Fitting a minibinder to a putative adenylate kinase

A protein surface that mixes oily and charged side chains poses a double problem. A binder must shield the nonpolar patches from water while leaving every polar group it buries with a partner. Here that surface belongs to a putative adenylate kinase from Thermofilaceae, and the binder has 72 residues. No binder described here has been made or tested; all structures and binding effects are computed.

The target sequence is: MAVLITGTPGVGKTSVAQSLASTLGKKYVDVAKLAAENNLVKGFDPELQAYIVDTSSVRALLEEILTCNEVVDTHIVECVPKRKVTHVIVLRLNPLELKKRLEARGYPNRKIAANVEAEVLDSVLIDAVKWFGERKVFEVDTTGKSVGEIVNIVRLVLEGKGRNFKPGNVNWLENFYYLLGKT

The starting binder is: MSEEEMKAQLRKFREFLKQYDDPEAKELIRKIDEVLESGDPEAMLQVILETVRWIKRMLKSGKLPFNFILKV

The two are predicted to dock like this:
Amino acid sequence: MAVLITGTPGVGKTSVAQSLASTLGKKYVDVAKLAAENNLVKGFDPELQAYIVDTSSVRALLEEILTCNEVVDTHIVECVPKRKVTHVIVLRLNPLELKKRLEARGYPNRKIAANVEAEVLDSVLIDAVKWFGERKVFEVDTTGKSVGEIVNIVRLVLEGKGRNFKPGNVNWLENFYYLLGKT
Amino acid sequence: MSEEEMKAQLRKFREFLKQYDDPEAKELIRKIDEVLESGDPEAMLQVILETVRWIKRMLKSGKLPFNFILKV
């Protein structure tokens, strides 16, 4: 039973995925690190200060190594084989809090704007539902919650108690549309 | 959100919507022009929200790319 922890860069995927993996006795898989270690980075986008990965090659590698006992961490959901995961957890964060975290990381304004827009527009959720199907996907709003609280929610979802976390339960757009187009 | 900020957002949406040969996009453009003319803040907010709902529907249907606003 492999679990995907995903979300817009800066929402806290890594902290949640590492804690969940430790709690469940599962292997933590950092897809970005795996791609770099296997020479699957195709280039670098200097405007967004972001690495470009070979998505299909990463997916082929994960097909070979995933044994259904992992917590997988990536925002690029198409890197993950559809059939290797049972649950896809999309972490969501208040877009203003996300903006603050990205600013604290020192990202260029263009990268900050792109990621905040992605969160306002539900971009990772939409990609996750398209790739994995609605039944496997759950949304967890992390705003104001500790890593421990988020992990407890994810454990309830994995136990079949996740009906309140089905896709569509987090809506930023009507409250944060004014953040769109600020480059 | 100030009246000036709402007007700026509406003008941005108007230019974006012009790129689509879509009946709902054309209707939204007409509503934007009406509310910019009237200057009624409540009407302007309503048309902004109506436009953002249209954008979300288009993203869900796959008719808009992920970073479409950055290209407008």

Each mutant is compared with the parent, meaning the best design so far, and all mutations are in the binder. The starting design, our first parent, cannot be placed on the target with confidence.

The p.Met1Trp + p.Leu59Phe + p.Phe66Tyr + p.Ile69Met mutant is predicted to engage the target less strongly than the parent. It adds aromatic bulk at the N-terminus and in helix 3 and alters the C-terminal tail. Neither design has a reliable binding position, so contacts cannot explain the loss.

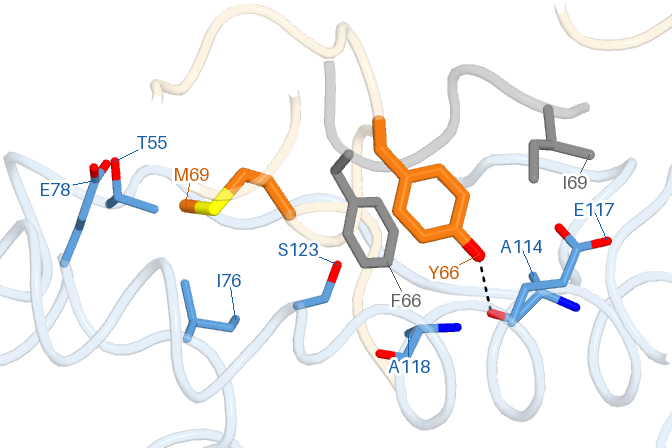
Binder mutations p.Phe66Tyr + p.Ile69Met, with old side chains gray, new ones orange, and target residues including Ile76, Glu78 and Ala118 blue. In every panel, a dashed line is a polar contact in that particular model; the discussion ignores those that don't recur across predictions.

Our model estimates that p.Lys56Leu diminishes binding. A positive charge on helix 3 gives way to a hydrocarbon branch. The charge may be useful, but without a trustworthy complex we cannot identify a partner for it.

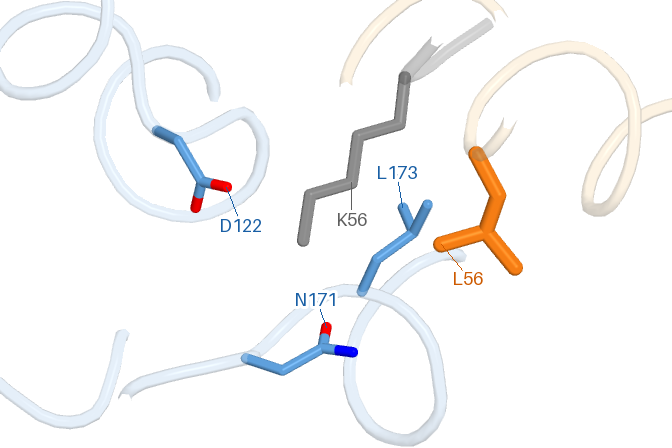
Binder mutation p.Lys56Leu with target Asp122, Asn171 and Leu173.

At first look, p.Ile48Gly + p.Leu49Ala + p.Arg53Ala + p.Ile69Pro seems to hurt predicted binding. Helix 3 loses large side chains and gains a glycine, which generally destabilizes helices, while proline stiffens the tail. Placement remains uncertain, and no single cause can be picked out.

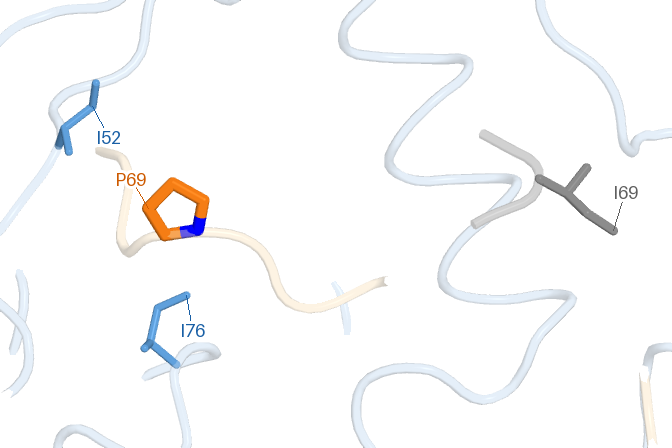
Binder mutation p.Ile69Pro with target Ile52 and Ile76, the old binder overlaid on the new pose.

The p.Ile69Leu mutant is computed to be about as good a binder as the parent. This tail residue keeps its size and oiliness and only moves its branch point. The complex is still unresolved, and the parent stays.

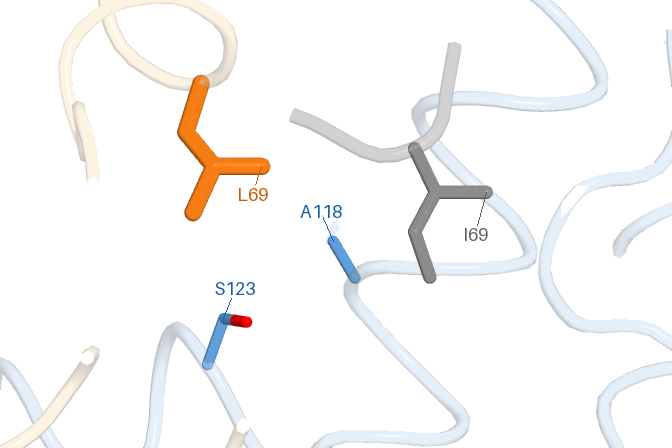
Binder mutation p.Ile69Leu with target Ala118 and Ser123, the old binder overlaid on the new pose.

The p.Leu49Phe + p.Lys56Glu + p.Leu59Gln mutant is expected to hold the target more weakly than the parent. Along helix 3 it adds a ring, reverses a charge and turns a leucine polar. There are again no dependable contacts to tell us which matters.

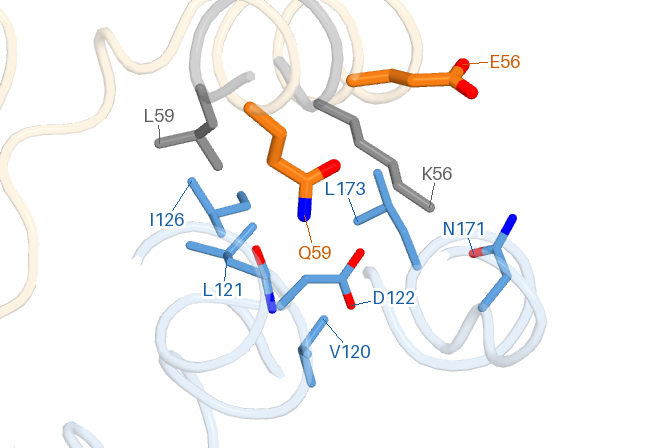
Binder mutations p.Lys56Glu + p.Leu59Gln with target residues including Leu121, Asp122 and Ile126.

By our estimate, p.Met1Ser + p.Leu49Ile + p.Ile55Val + p.Phe68Val reduces binding. The set trims nonpolar surface and adds branching near the backbone, which helices tolerate poorly. That is only a possible reason, since the binder still has no settled position.

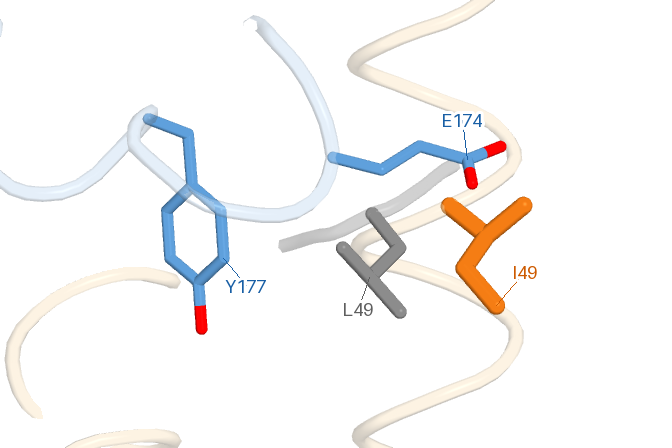
Binder mutation p.Leu49Ile with target Glu174 and Tyr177.

On a quick reading, p.Lys56Phe + p.Phe68Met + p.Leu70Phe appears to harm modelled binding. Helix 3 again loses its lysine at 56, and the tail's aromatic ring moves along the chain. Extra hydrophobicity does not produce a well-defined complex here.

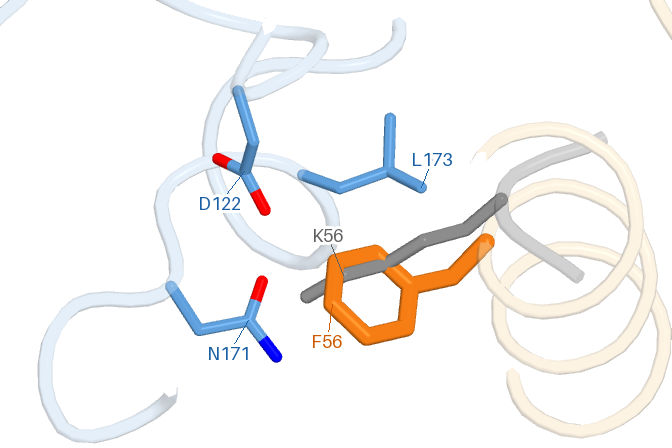
Binder mutation p.Lys56Phe with target Asp122, Asn171 and Leu173.

For this target, p.Arg53Tyr + p.Lys60His + p.Phe68Ile is predicted to bind about as well as the parent. Rings replace basic side chains on helix 3, and the tail loses a ring. A tie between designs with uncertain placement says little about these positions. The starting design remains the parent.

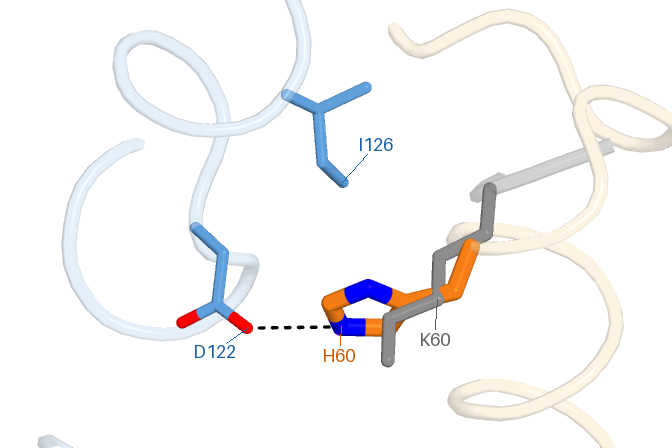
Binder mutation p.Lys60His with target Asp122 and Ile126.

The p.Val52Ala + p.Phe68His + p.Val72Ile mutant is predicted to engage the target far more strongly than the parent. A credible complex now appears. Binder Ala52, on helix 3, rests against target Leu173. In the tail, binder Ile72 lies against target Gly181 and makes a backbone hydrogen bond to target Thr183, while binder His68 has no lasting contact. Alanine favors helices and may let this one approach the leucine more closely, but the credit belongs to the whole set. This mutant becomes the parent.

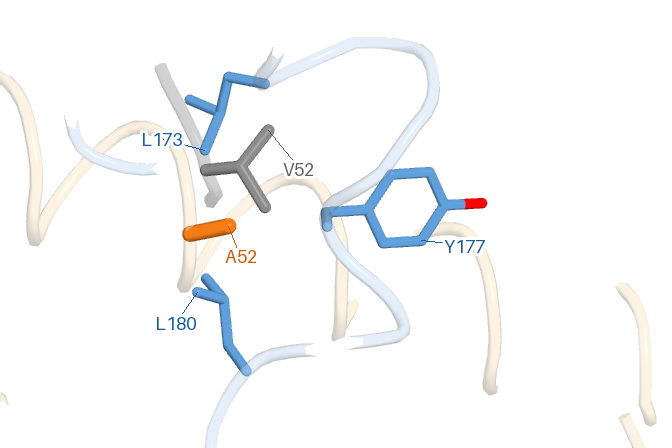
Binder mutation p.Val52Ala with target Leu173, Tyr177 and Leu180.

The model estimates that p.Met1Gln + p.Lys12Thr + p.Leu70His + p.Lys71Arg boosts binding. Binder Gln1 sits on target Tyr178, as methionine did. On helix 1, Thr12 gives up the lysine's hydrogen bond to the backbone of target Thr183 and nestles against target Gly181. In the tail, position 70 leaves target Ala114 and Ala118 to graze target Tyr51 and Ile52. Position 71 trades a faint touch on target Thr183 for a backbone hydrogen bond to target His75.

The whole binder also shifts. Its Leu45 reaches target Tyr177, its Leu59 reaches target Ile126, and its Lys56 moves from target Leu173 to Leu121, while its Gln9 leaves target Tyr178. The gain plausibly comes from this reseating, which no mutation can claim alone. All four are carried into the new parent.

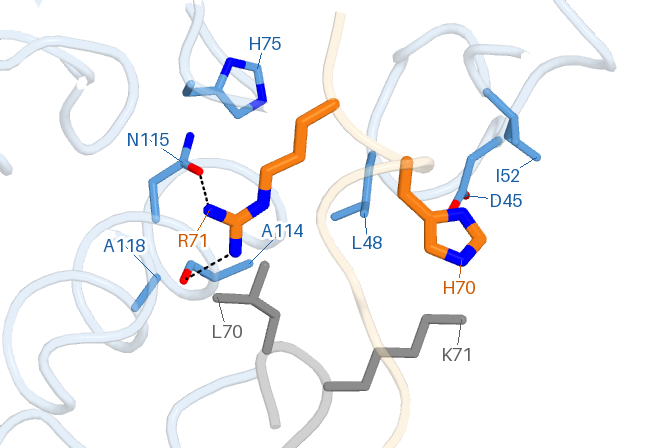
Binder mutations p.Leu70His + p.Lys71Arg with target residues including Asp45, Ile52, His75 and Ala118, the old binder overlaid on the new pose.

At a glance, p.Gln1Ala + p.Leu49Met + p.Arg53Ala + p.Arg71Leu seems to hurt predicted binding badly. Binder Ala1 loses target Tyr178 and only brushes Tyr177. Met49 lies against target Glu174, where leucine covered the Tyr177 ring, and Ala53 cannot make arginine's salt bridge to that glutamate. Leu71 keeps the backbone bond to target His75 and packs against target Leu48 and Ala50.

Elsewhere, binder Gln9 and Leu59 lose hydrogen bonds to target Tyr177 and Lys130 respectively, and binder Ile72 slips off target Tyr51. Leaving an acid without its partner while loosening the hold on a tyrosine is a likely cost, though the mutations are not separated. The parent stays.

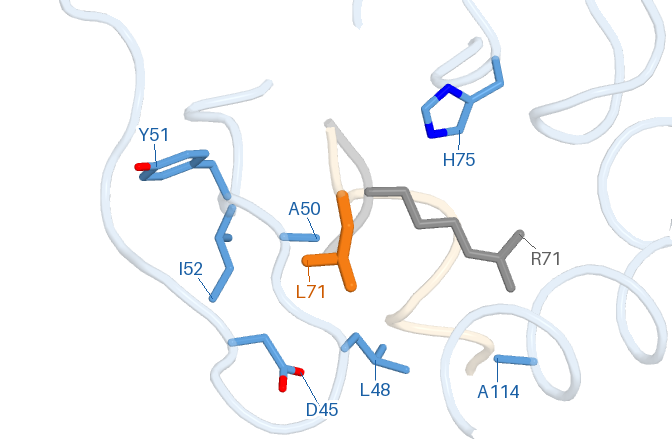
Binder mutation p.Arg71Leu with target residues including Asp45, Leu48, Ala50 and His75.

The p.Leu45Val mutant is computed to be a better binder than the parent. This helix 3 position packs against target Tyr177 both before and after. Farther away, binder His70 gains target Ile76 and binder Leu59 loses target Leu121. The shorter side chain may let the helix settle more comfortably on the ring, although the contacts alone do not establish why. This time the credit goes to a single mutation, and the mutant becomes the parent.

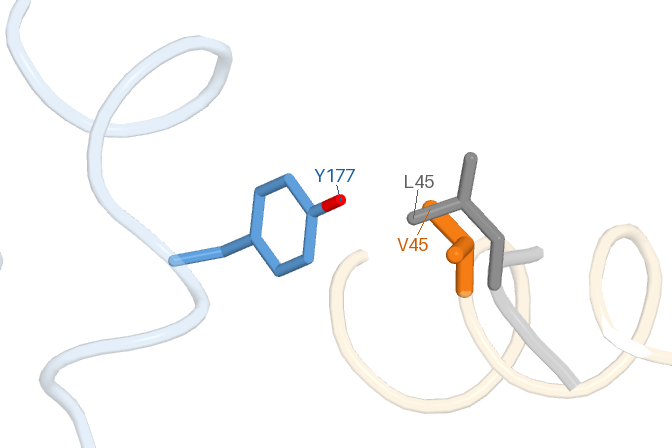
Binder mutation p.Leu45Val with target Tyr177.

The p.Gln9Asn mutant is expected to engage the target less strongly than the parent. From helix 1, glutamine hydrogen-bonds to the backbone of target Tyr177 and Leu180 and lies against Leu180. Asparagine keeps the Leu180 bond, loses the Tyr177 bond and packs on target Gly181 instead. Binder Thr12 and Phe13 gain contacts with that glycine, and binder Lys56 with target Ile126, without making up the difference. The same amide, one methylene shorter, apparently lacks the reach. Glutamine is kept.

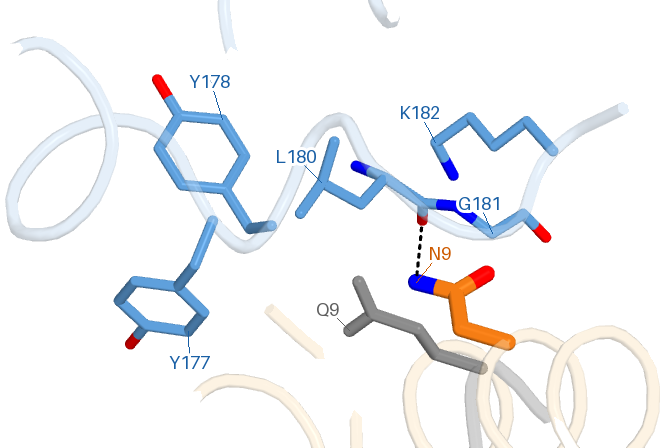
Binder mutation p.Gln9Asn with target Tyr177, Tyr178, Leu180, Gly181 and Lys182.

Our model estimates that p.Ala52Met + p.Arg53Lys + p.Leu59Asp + p.Gly62Ala sharply diminishes binding. The binder can no longer be placed reliably. In the parent, Ala52 meets target Leu173, Arg53 pairs with target Glu174, Leu59 covers target Ile126 and makes a backbone bond to target Lys130, and the loop residue Gly62 skims that lysine. Methionine may crowd a close fit, and aspartate would put a charge against hydrocarbon, but neither effect is isolated. The set is dropped.

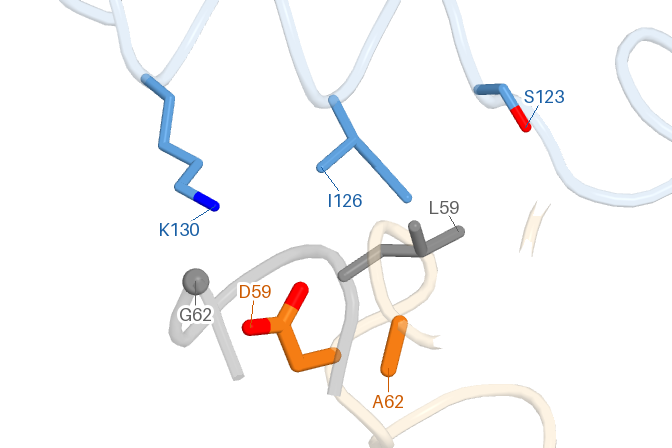
Binder mutations p.Leu59Asp + p.Gly62Ala with target Ser123, Ile126 and Lys130.

At first look, p.Glu3Ala + p.Ile69Leu + p.His70Gly + p.Ile72Val seems neutral for predicted binding. Binder position 3, on helix 1, makes no steady contact in either form. Leu69 gives up packing and a backbone bond at target His75 and merely grazes target Glu78 and Asp127. Gly70 loses target Ile76, which Val72 picks up along with target Tyr51, while keeping target Ala32 and Val53.

The main-chain hydrogen bonds survive, from binder 70 to target Val53 and from binder 72 to target Tyr51. The tail pairs with a target strand through its backbone, which may explain why these side chains can change. The parent stays.

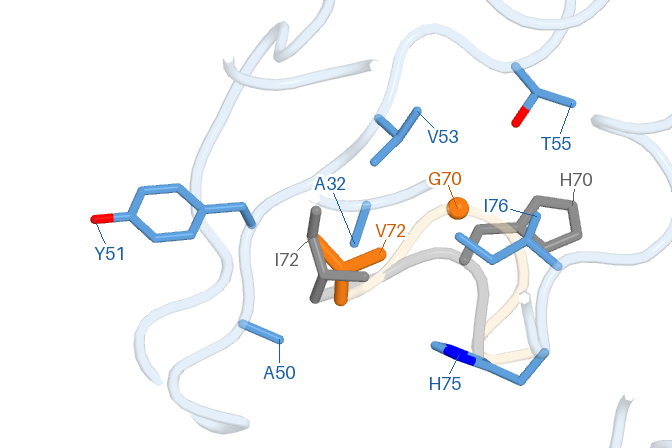
Binder mutations p.His70Gly + p.Ile72Val with target residues including Ala32, Tyr51, Val53 and Ile76.

The p.Ala8Glu + p.Glu15Lys + p.Ile69Leu mutant is predicted to be about as good a binder as the parent. Positions 8 and 15 on helix 1 have no persistent target contact before or after. Leu69 retains the backbone bond to target His75 but moves its packing from that histidine to target Ser123 and Val124, and binder His70 gains target Thr55. The exchange appears roughly even, and none of these mutations is kept.

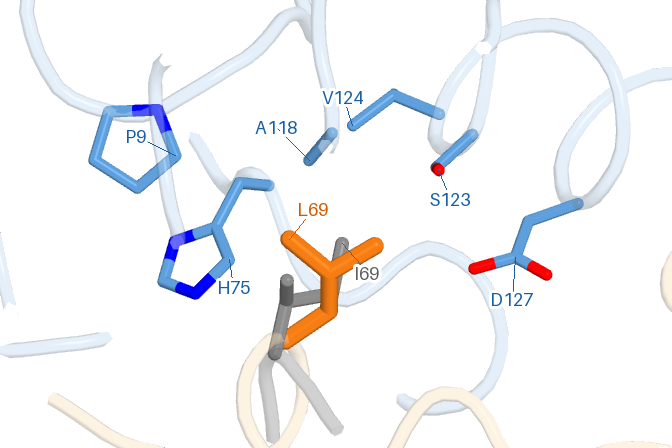
Binder mutation p.Ile69Leu with target residues including His75, Ser123 and Val124.

The best design overall is therefore the one that acquired p.Leu45Val. It carries p.Met1Gln + p.Lys12Thr + p.Leu45Val + p.Val52Ala + p.Phe68His + p.Leu70His + p.Lys71Arg + p.Val72Ile, has a confidently modelled interface, and is predicted to bind far better than the start.

Its sequence is: QSEEEMKAQLRTFREFLKQYDDPEAKELIRKIDEVLESGDPEAMVQVILETARWIKRMLKSGKLPFNHIHRI

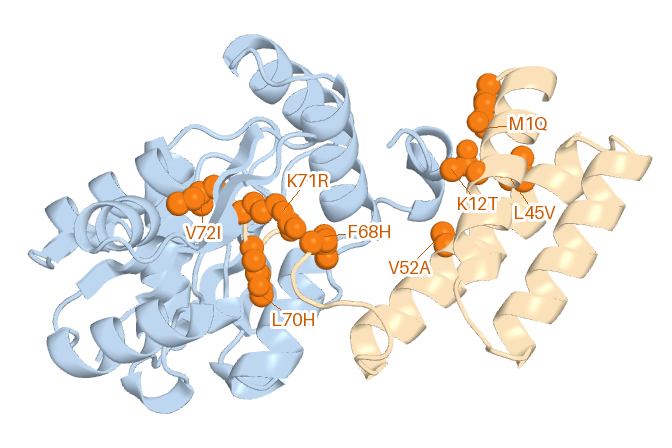
The final complex, with the target pale blue, the binder pale orange and side chains that differ from the start as orange spheres.

What does this target want? The predictions favor a nonpolar face on binder helix 3. Val45, Ile48 and Leu49 gather on target Tyr177, Leu49 and a small Ala52 meet target Leu173, and Ile55 and Leu59 cover target Leu121 and Ile126. Basic residues flank that face, with binder Arg53 pairing with target Glu174 and binder Lys56 with target Asp122. On helix 1, they favor a glutamine at position 9, long enough to reach the backbone of target Tyr177 and Leu180, with binder Thr12 and Phe13 packing nearby.

They also favor a tail whose backbone pairs with target Tyr51 and Val53. Binder Arg71 lies along that strand and forms a salt bridge with target Asp45, and an isoleucine or valine at 72 covers target Ala32 and Val53. Positions 69 and 70 look more forgiving, as do the noncontacting positions 3, 8 and 15.

The single mutations argue against shortening binder Gln9, returning to leucine at 45 and, in the starting design at least, replacing Lys56 with leucine. Bulk at 52, a polar residue at 59, replacement of Leu49 and loss of the interface arginines also look risky for predicted binding, though that evidence comes only from combined mutations.